The target is a carrier domain-containing protein from an unclassified Phenylobacterium.

Target sequence: MEFNELRQLMADVFECDAEKITIDSTPDTLEAWDSLRLLDLILAIEQQADIEISPDRLEDMMSVPAILGIIKETQAGR

Starting nanobody binder, numbered sequentially along the chain: EVQLVESGGGLVQPGGSLRLSCAASGVTGPIYYMGWFRQAPGKGREFVATHRIYDDNGRTNYADSVKGRFTISRDNAGNSVYLQMNSLRAEDTAVYYCLFVAPSPGSPGGLPLYWGQGTQVTVSS

A model of the two together, with the target as the first chain:
Amino acid sequence: MEFNELRQLMADVFECDAEKITIDSTPDTLEAWDSLRLLDLILAIEQQADIEISPDRLEDMMSVPAILGIIKETQAGR
Amino acid sequence: EVQLVESGGGLVQPGGSLRLSCAASGVTGPIYYMGWFRQAPGKGREFVATHRIYDDNGRTNYADSVKGRFTISRDNAGNSVYLQMNSLRAEDTAVYYCLFVAPSPGSPGGLPLYWGQGTQVTVSS
């Protein structure tokens, strides 16, 4: 999954404009990014990419690059 | 405060069985994942089994190395998770950790992970 796909999922889940989401976005820069929204995002990612992210990786998903990295690692390990 | 207490570890001969339990207290919100991980001496923490609570029927998943031998389950109240371990082998020797994943009220961005202290499982003749 590439950034533009993730960006759109984040926009949908956080109910905000996709333009507000950048490679530098974090929970500190996006007010809508809380623990419940992150879980919703993870479920949307799993459905879109047809993957299952290991639960022990979820605490590391605190930035756009970290999320992209974990998705790519999970897709590669299929 | 959330606390996880594992039990059921011990010393067992190859081919034997153990049942691990993990009881949660202090949980005030929904639990989304329950799982078991293990760490053998000199190795990193390894996935064993998960029980996804947020899905339709609570899908389970297993590491290939334990599939067919281990079974994850939970109680009806959802506060305890179990790992039935059959046909144990020497390579199953590890500290076993339970994991619960639940949202933290008032915590921005983070999905709180709650780990147990670990229970030692030793498989040796």
């Amino acid at each position: 999954m590439e950034f533009n796909e993730l960006r759109q999922l984040m926009a949908d889940v956080f109910e905000c404009d996709a333009e507000k989401i950048t490679i530098d976005s974090t929970p500190d820069t996006l007010e809508a990014w809380d623990s419940l929204r992150l879980l919703d995002l993870i479920l949307a990612i799993e459905q879109q990419a047809d993957i299952e992210i290991s639960p022990d990786r979820l605490e590391d998903m605190m930035s756009v690059p970290a999320i992209l990295g974990i998705i790519k690692e999970t897709q590669a390990g299929r | 405060e959330v606390q996880l207490v594992e039990s059921g570890g011990g010393l067992v001969q190859p081919g034997g069985s153990l049942r691990l339990s993990c009881a949660a207290s202090g949980v005030t919100g929904p639990i989304y994942y329950m799982g078991w991980f293990r760490q053998a001496p000199g190795k990193g923490r390894e996935f064993v089994a998960t029980h996804r609570i947020y899905d339709d029927n609570g899908r389970t998943n297993y590491a290939d190395s334990v599939k067919g031998r281990f079974t994850i389950s939970r109680d009806n109240a959802g506060n305890s998770v179990y790992l039935q371990m059959n046909s144990l082998r020497a390579e199953d020797t590890a500290v076993y950790y339970c994991l619960f994943v639940a949202p933290s009220p008032g915590s921005p961005g983070g999905l709180p992970l709650y780990w147990g202290q670990g229970t030692q499982v030793t498989v040796s003749s």

Everything said here about binding comes from computed structures and outcomes, with nothing measured.

What happens when the binder takes Y33R, Y54N and V101R? The design scores below the start, which remains the parent. Originally, the binder's Y33 rests on target L39 and P55, Y54 lies against target L43, and V101 grazes target P55 and L58. The variant has no reliable pose, but two new charges facing this greasy surface are a plausible liability.

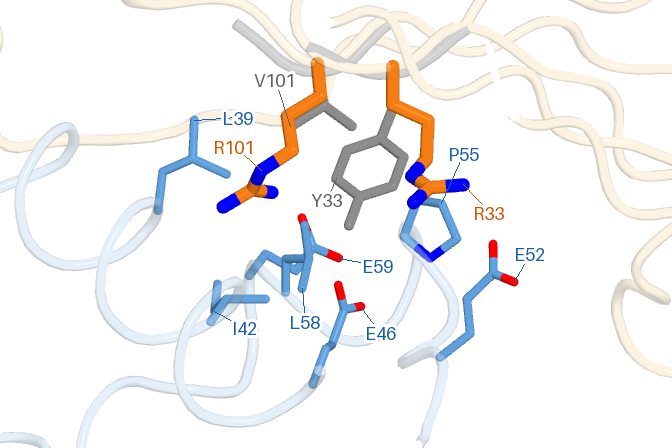
Y33R and V101R overlaid on the parent's pose near target L39, P55 and L58, with old side chains gray, new ones orange and target residues blue. These views use one predicted model apiece and draw its polar contacts as dashes; the description keeps to bonds found in a majority of the models.

How do R52L, G109S and G110L fare? Together they are predicted to impair binding. In the parent's CDR2, R52 forms salt bridges with target E46 and E52, which leucine cannot do. In CDR3, G109 hydrogen-bonds to the backbone of target W33, and G110 brushes target S35 and M62. The variant cannot be placed confidently, so lost charge pairing is only one possible cause.

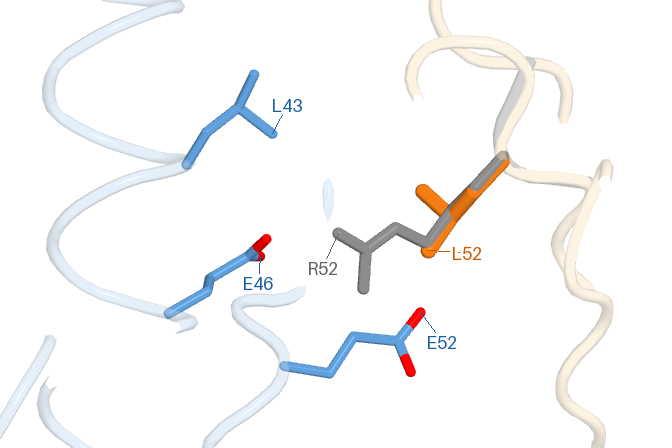
R52L overlaid on the parent's pose, with target L43, E46 and E52.

What about Y33A, D55R and L111I? This design scores above the start and becomes the parent. The binder's D55 had no stable partner, whereas arginine forms a salt bridge with target D40 and lies along target L43, a sensible match for an acidic surface. Binder I111 keeps leucine's contact with target L58 and exchanges S35 for the nonpolar L38 and L39. The small A33 only grazes target P55, while neighboring Y32 now reaches target L58. The three mutations share the credit.

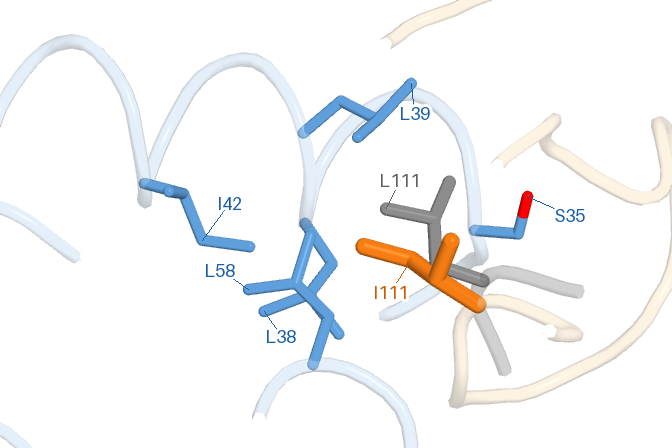
L111I beside target S35, L38, L39 and L58.

Where do Y54H, R55H and L113F take this parent? Predicted binding is much weaker, and no dependable pose emerges. The binder's Y54 had covered target L39 and L43 while hydrogen-bonding to D40, and L113 had rested on target D56 and E59. Histidine is shorter than tyrosine and, being mostly neutral, a poor substitute in R55's salt bridge, so the hold around target D40 may suffer twice.

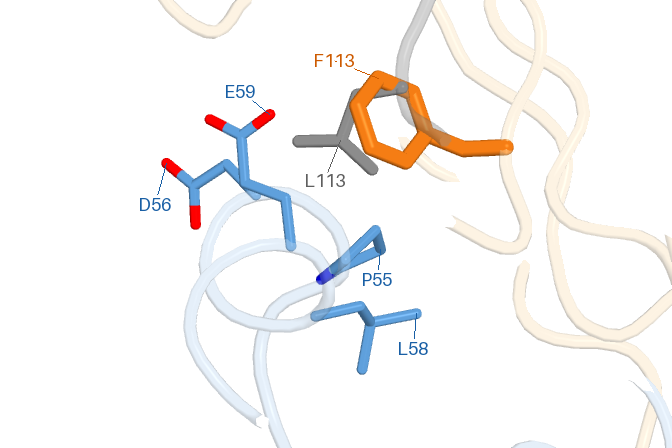
L113F with target P55, D56, L58 and E59.

What follows from Y32D, S107Q and G109L? The design scores far below the parent, with its placement uncertain. In CDR1, Y32 had lain across target L39, L43 and L58, an unwelcoming site for aspartate's charge. Binder S107 only skimmed target D34 and S35, but G109 made backbone hydrogen bonds with target W33 and S35, which a bulky leucine could disturb.

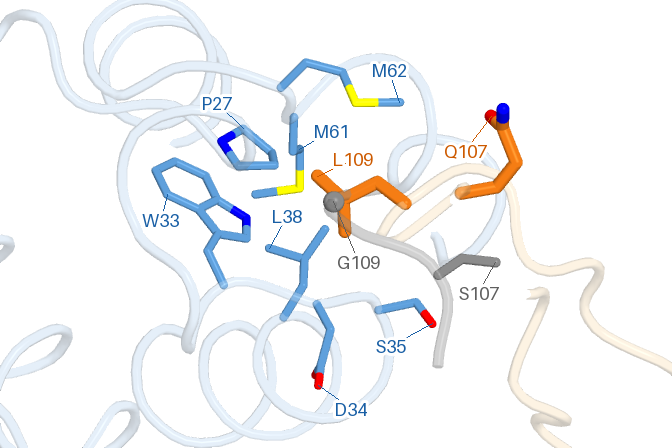
G109L and S107Q near target W33, D34 and S35.

Suppose the mutations are Y54S, S107H and L113A? They are predicted to impair binding. Serine at binder position 54 keeps none of tyrosine's steady contacts, and the neighboring R55 loses its salt bridge to target D40. Binder A113 retains target E59 but no longer reaches D56. H107 gains a hydrogen bond from its backbone to target S35, apparently too little to offset these losses.

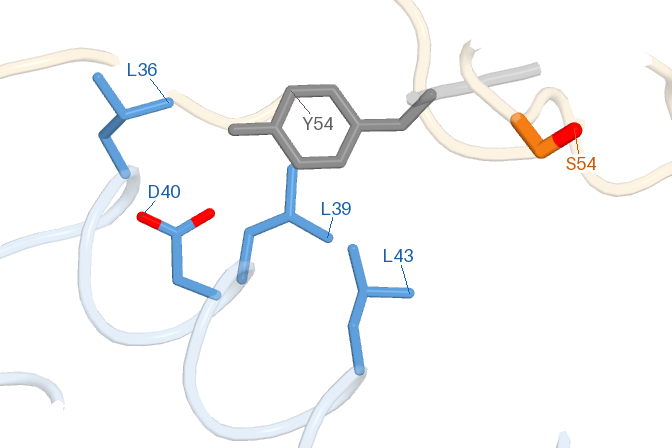
Y54S facing target L36, L39, D40 and L43.

What does P103M do alone? Predicted binding is essentially unchanged, and the parent stays. The binder's proline touches target S35, L36 and L39, and methionine keeps the leucines while giving up S35. Framework residue F37 also picks up target P55. Either nonpolar side chain seems adequate here.

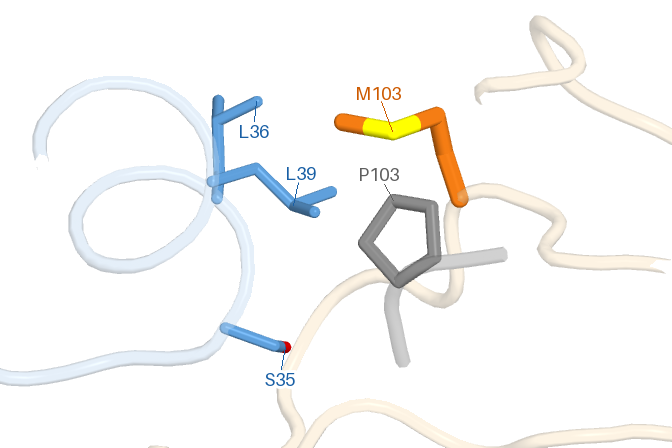
P103M next to target S35, L36 and L39.

How does the binder respond to Y32L, Y54K and G109R? It scores far below the parent. No trustworthy pose is available, so we can only reason from what is replaced: both aromatic rings over target L39 and L43, the hydroxyl suited to target D40, and a compact glycine against the backbone of target W33 and S35.

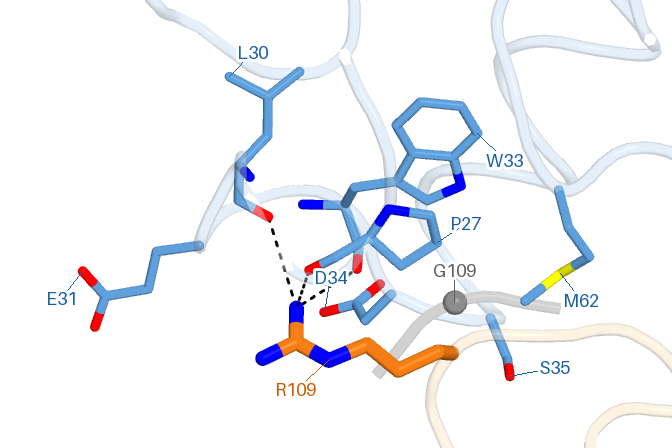
G109R near target P27, W33, D34 and S35.

And with S104N, P108N and I111W? Predicted binding is weaker. Binder N104 loses the hydrogen bond from serine's backbone to target S35, and N108 gives up proline's faint contacts with target P27, W33 and D34. Tryptophan at 111 keeps target L38 but trades L39 and L58 for M62. The binder's Y32 also leaves target L58, and Y54 leaves L39, suggesting looser packing over the leucines.

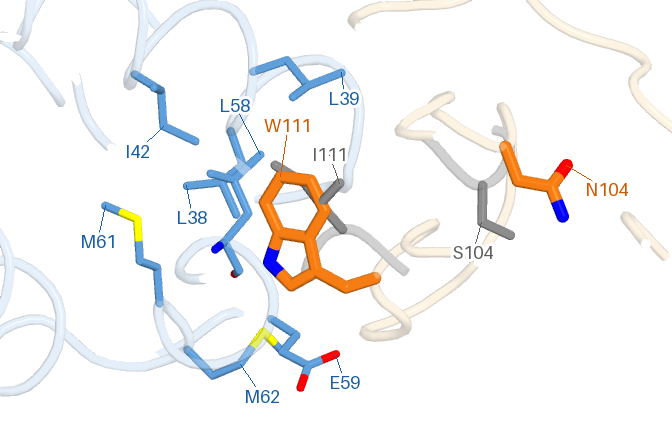
I111W and S104N with target L38, L39, L58 and M62.

What comes of Y32W, A33V and Y54H? The design scores below the parent. Binder W32 covers the same target leucines as tyrosine, L39, L43 and L58, and V33 sits more fully on target P55 than alanine does. H54, however, has no lasting contact where tyrosine engaged target L39, D40 and L43. That is the likeliest cost, though it is not isolated.

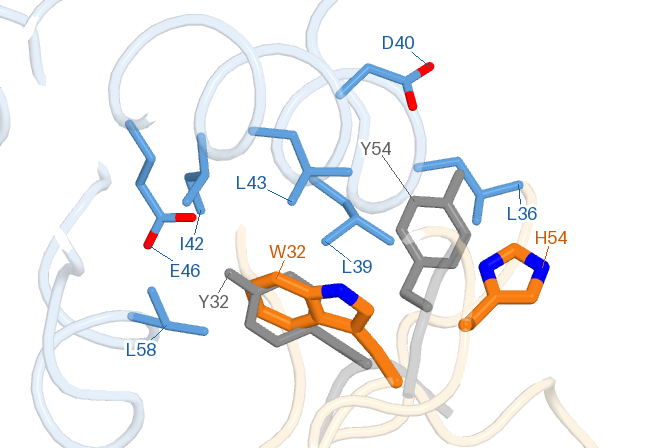
Y32W and Y54H with target L39, D40, L43 and L58.

Where do V101L, G110Y and L113V land? The design scores level with the parent and is not carried forward. Binder L101 and Y110 turn glancing contacts into packing on target L58 and M62, respectively. V113 loses target D56 but keeps E59, adding a hydrogen bond to it from its backbone. Meanwhile binder Y54 leaves target L43, P103 leaves L36 and G109 loses its bond to W33, so gains and losses may cancel.

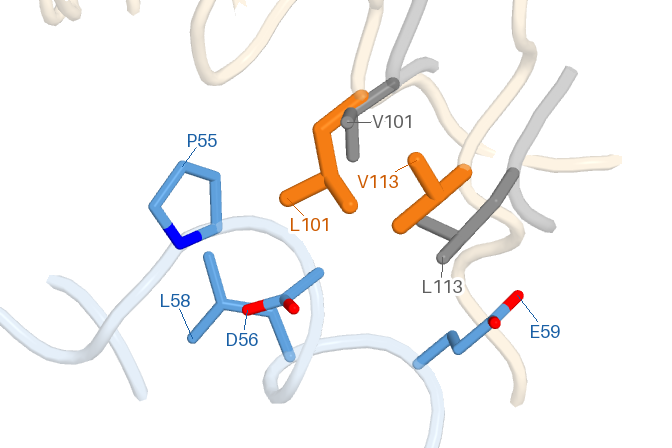
L113V and V101L beside target P55, D56, L58 and E59.

What is the effect of Y54F, P108F and I111S? They are predicted to impair binding severely, and the pose is unresolved. Phenylalanine at binder position 54 lacks the hydroxyl to bond with target D40, while at 108 it adds bulk where proline just brushed the target's loop around W33. Serine at 111 is small and polar where isoleucine met target L38, L39 and L58. Any of these could contribute.

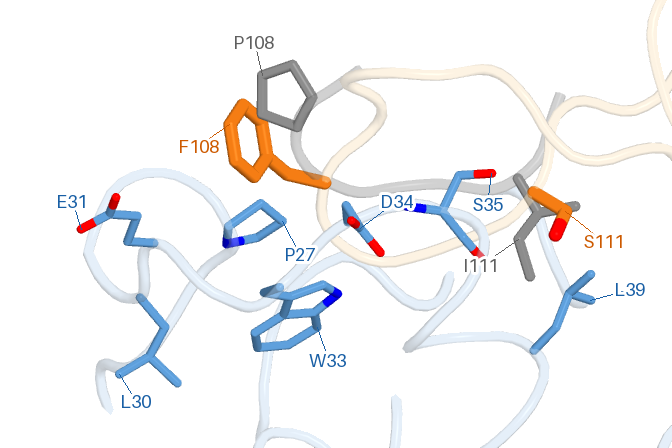
I111S and P108F overlaid on the parent's pose, near target P27, W33, S35 and L39.

What does I111W do by itself? It scores below the parent. The binder's tryptophan keeps target L38 and reaches P27 and M62, but abandons L39 and L58. Once again binder Y32 loses target L58 and Y54 loses L39. With the mutation isolated, we can infer that the large ring fits among these leucines less well than isoleucine and unsettles other contacts.

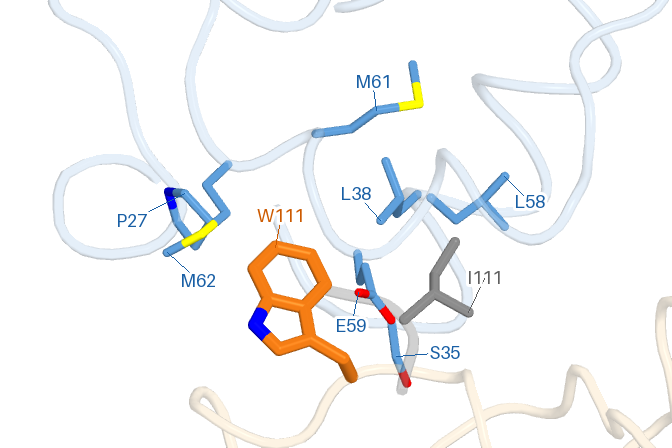
I111W with target P27, L38, L58 and M62.

How about P30I, Y32W and Y54K? Predicted binding is weaker. Binder I30 loses proline's light touch on target L36, while W32 again preserves tyrosine's contacts. K54 finds no steady partner, even with target D40 nearby, so a complementary charge does not seem sufficient there. The binder's R52 also loses its salt bridge with target E52.

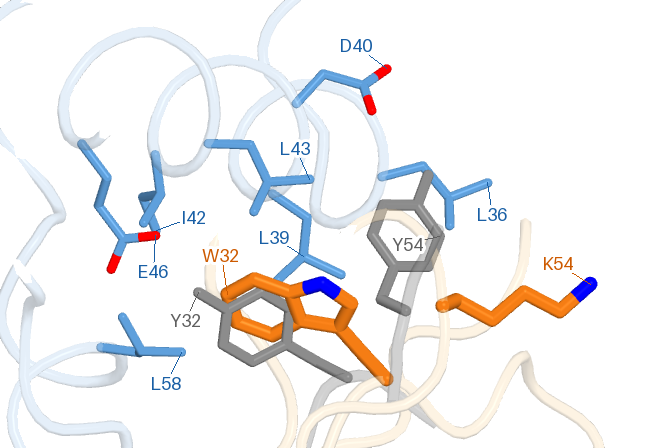
Y32W and Y54K facing target L39, D40, L43 and L58.

What if the binder's CDR3 takes S107P, P108K and G109S? The combination is predicted to improve binding and becomes the parent. P107 only grazes target D34, but K108 makes a backbone hydrogen bond with target S35 that proline did not. S109 exchanges glycine's backbone bonds for packing on target P27, W33 and D34. Moving the proline may reshape the loop favorably. G109S also appeared in an earlier design that scored below its parent, so it cannot be credited alone.

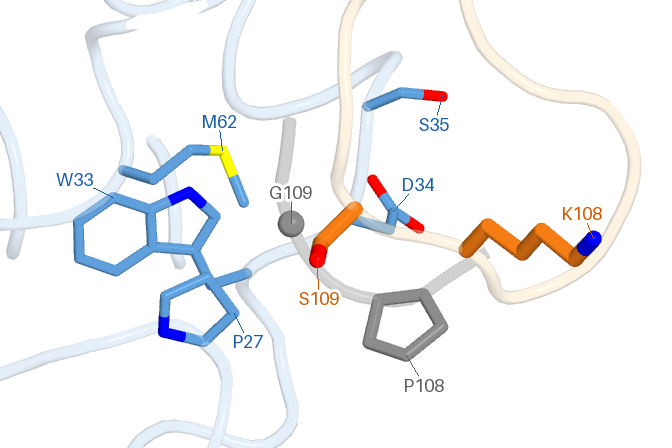
G109S and P108K beside target P27, W33, D34 and S35.

What does Y54N alone do to this parent? The design scores below it. Here the binder's tyrosine spans target L36, L39, D40 and L43 and hydrogen-bonds to D40, whereas asparagine merely skims L43. Binder Y32 picks up target D40 and L43 but lets go of L58. Asparagine can form hydrogen bonds too, so what it probably lacks is the ring's reach and nonpolar surface.

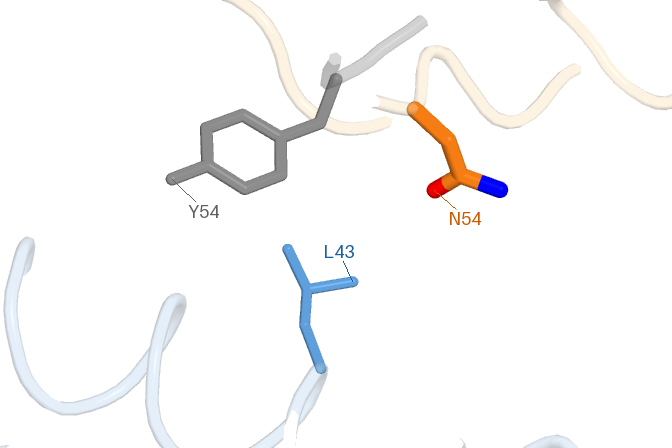
Y54N near target L43, with the parent overlaid on the new pose.

And L113N on its own? Predicted binding is much stronger, and this design becomes the parent. Like leucine, the binder's asparagine lies against target D56 and E59, but it adds hydrogen bonds to the backbone of D56 and, through both side chain and backbone, to E59. Binder P30 settles on target L36, and Y32 and A33 on P55, although a few other contacts lapse. An amide seems to suit this acidic patch because it can donate bonds that leucine's side chain cannot.

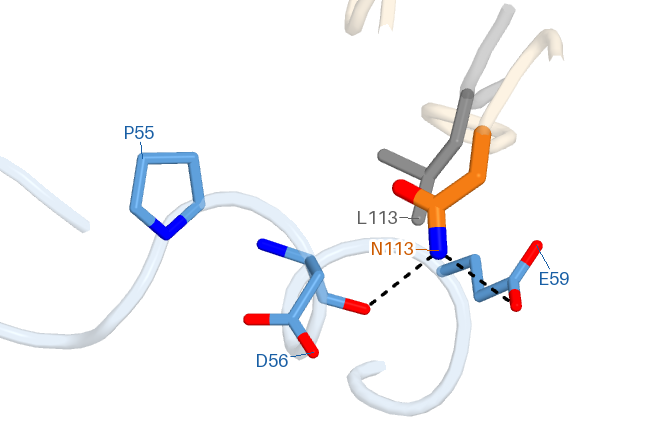
L113N with target P55, D56 and E59.

How do Y32L, Y54N and R59Q compare? They score far below the parent. Binder L32 keeps target L39 but loses P55 and L58, and N54 again barely reaches target L43. Binder Q59 still touches target E52 but cannot form arginine's salt bridge, and binder R52 loses its own bridge to that glutamate. Nonpolar packing and charge pairing appear to erode together.

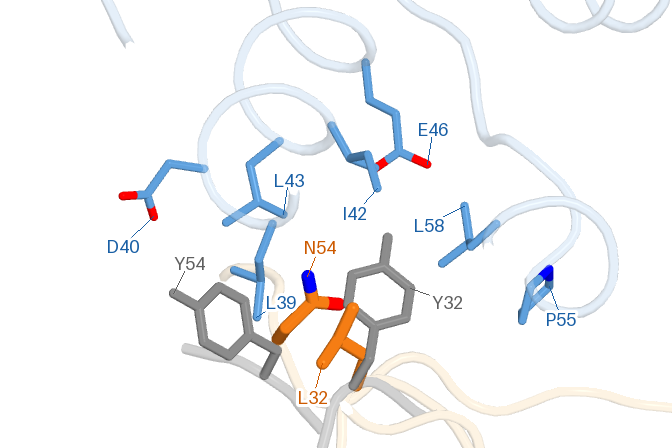
Y32L and Y54N with target L39, D40, L43, P55 and L58.

What results from P107K, G110S and P112R? They are predicted to impair binding sharply, so the parent stays. In this parent, the backbones of binder P107 and G110 hydrogen-bond to target S35. K107 loses steady contact, S110 only brushes S35, and R112 stays as marginal to target E59 as proline was. Binder S109 gains bonds to the backbone of target W33 and D34, but Y32 loses target P55 and L58. Replacing two prolines and a glycine may alter the loop shape that supports the wider interface.

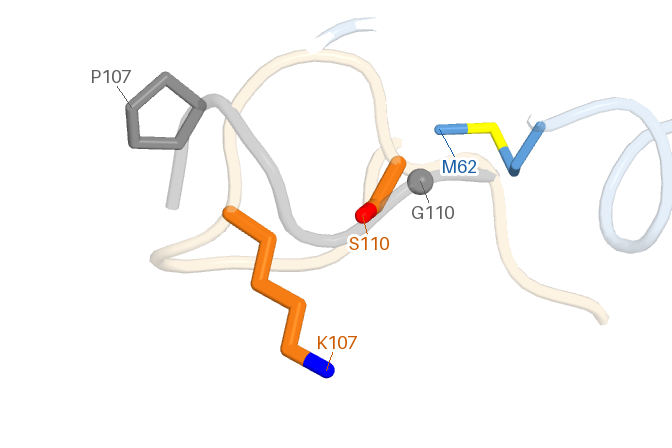
P107K and G110S near target M62, with the parent overlaid on the new pose.

The best design carries Y33A, D55R, S107P, P108K, G109S, L111I and L113N. It scores far above the start, and its predicted interface is confident.

Final sequence: EVQLVESGGGLVQPGGSLRLSCAASGVTGPIYAMGWFRQAPGKGREFVATHRIYRDNGRTNYADSVKGRFTISRDNAGNSVYLQMNSLRAEDTAVYYCLFVAPSPGPKSGIPNYWGQGTQVTVSS

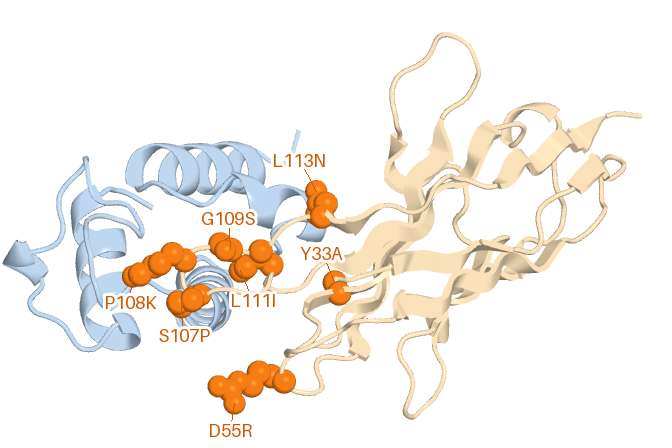
The final complex, with the target pale blue, the binder pale orange and side chains that differ from the start as orange spheres.

So what does this target want from a binder? The predictions favor nonpolar cover for its L38, L39, L43, P55 and L58, supplied by an aromatic ring at binder position 32, tyrosine at 54 and isoleucine at 111. That tyrosine also bonds to target D40. Position 103 accepts proline or methionine.

Around that core, they favor partners for the target's acids: binder R52 for target E46 and E52, binder R55 for D40, and binder R59 for E52. The clearest gain from one mutation comes from asparagine at binder position 113, bonding to target D56 and E59. In the final model, binder P107 and G110 hold target S35 through their backbones, while K108 bonds to the backbone of target P27, L30, E31 and W33.

The predictions argue most directly against asparagine at binder position 54 and tryptophan at 111. Less certainly, because the mutations come in groups, they also disfavor other replacements for Y54, loss of the ring at 32, removal of the interface arginines, bulky residues at 109, and changing P107, G110 and P112 together.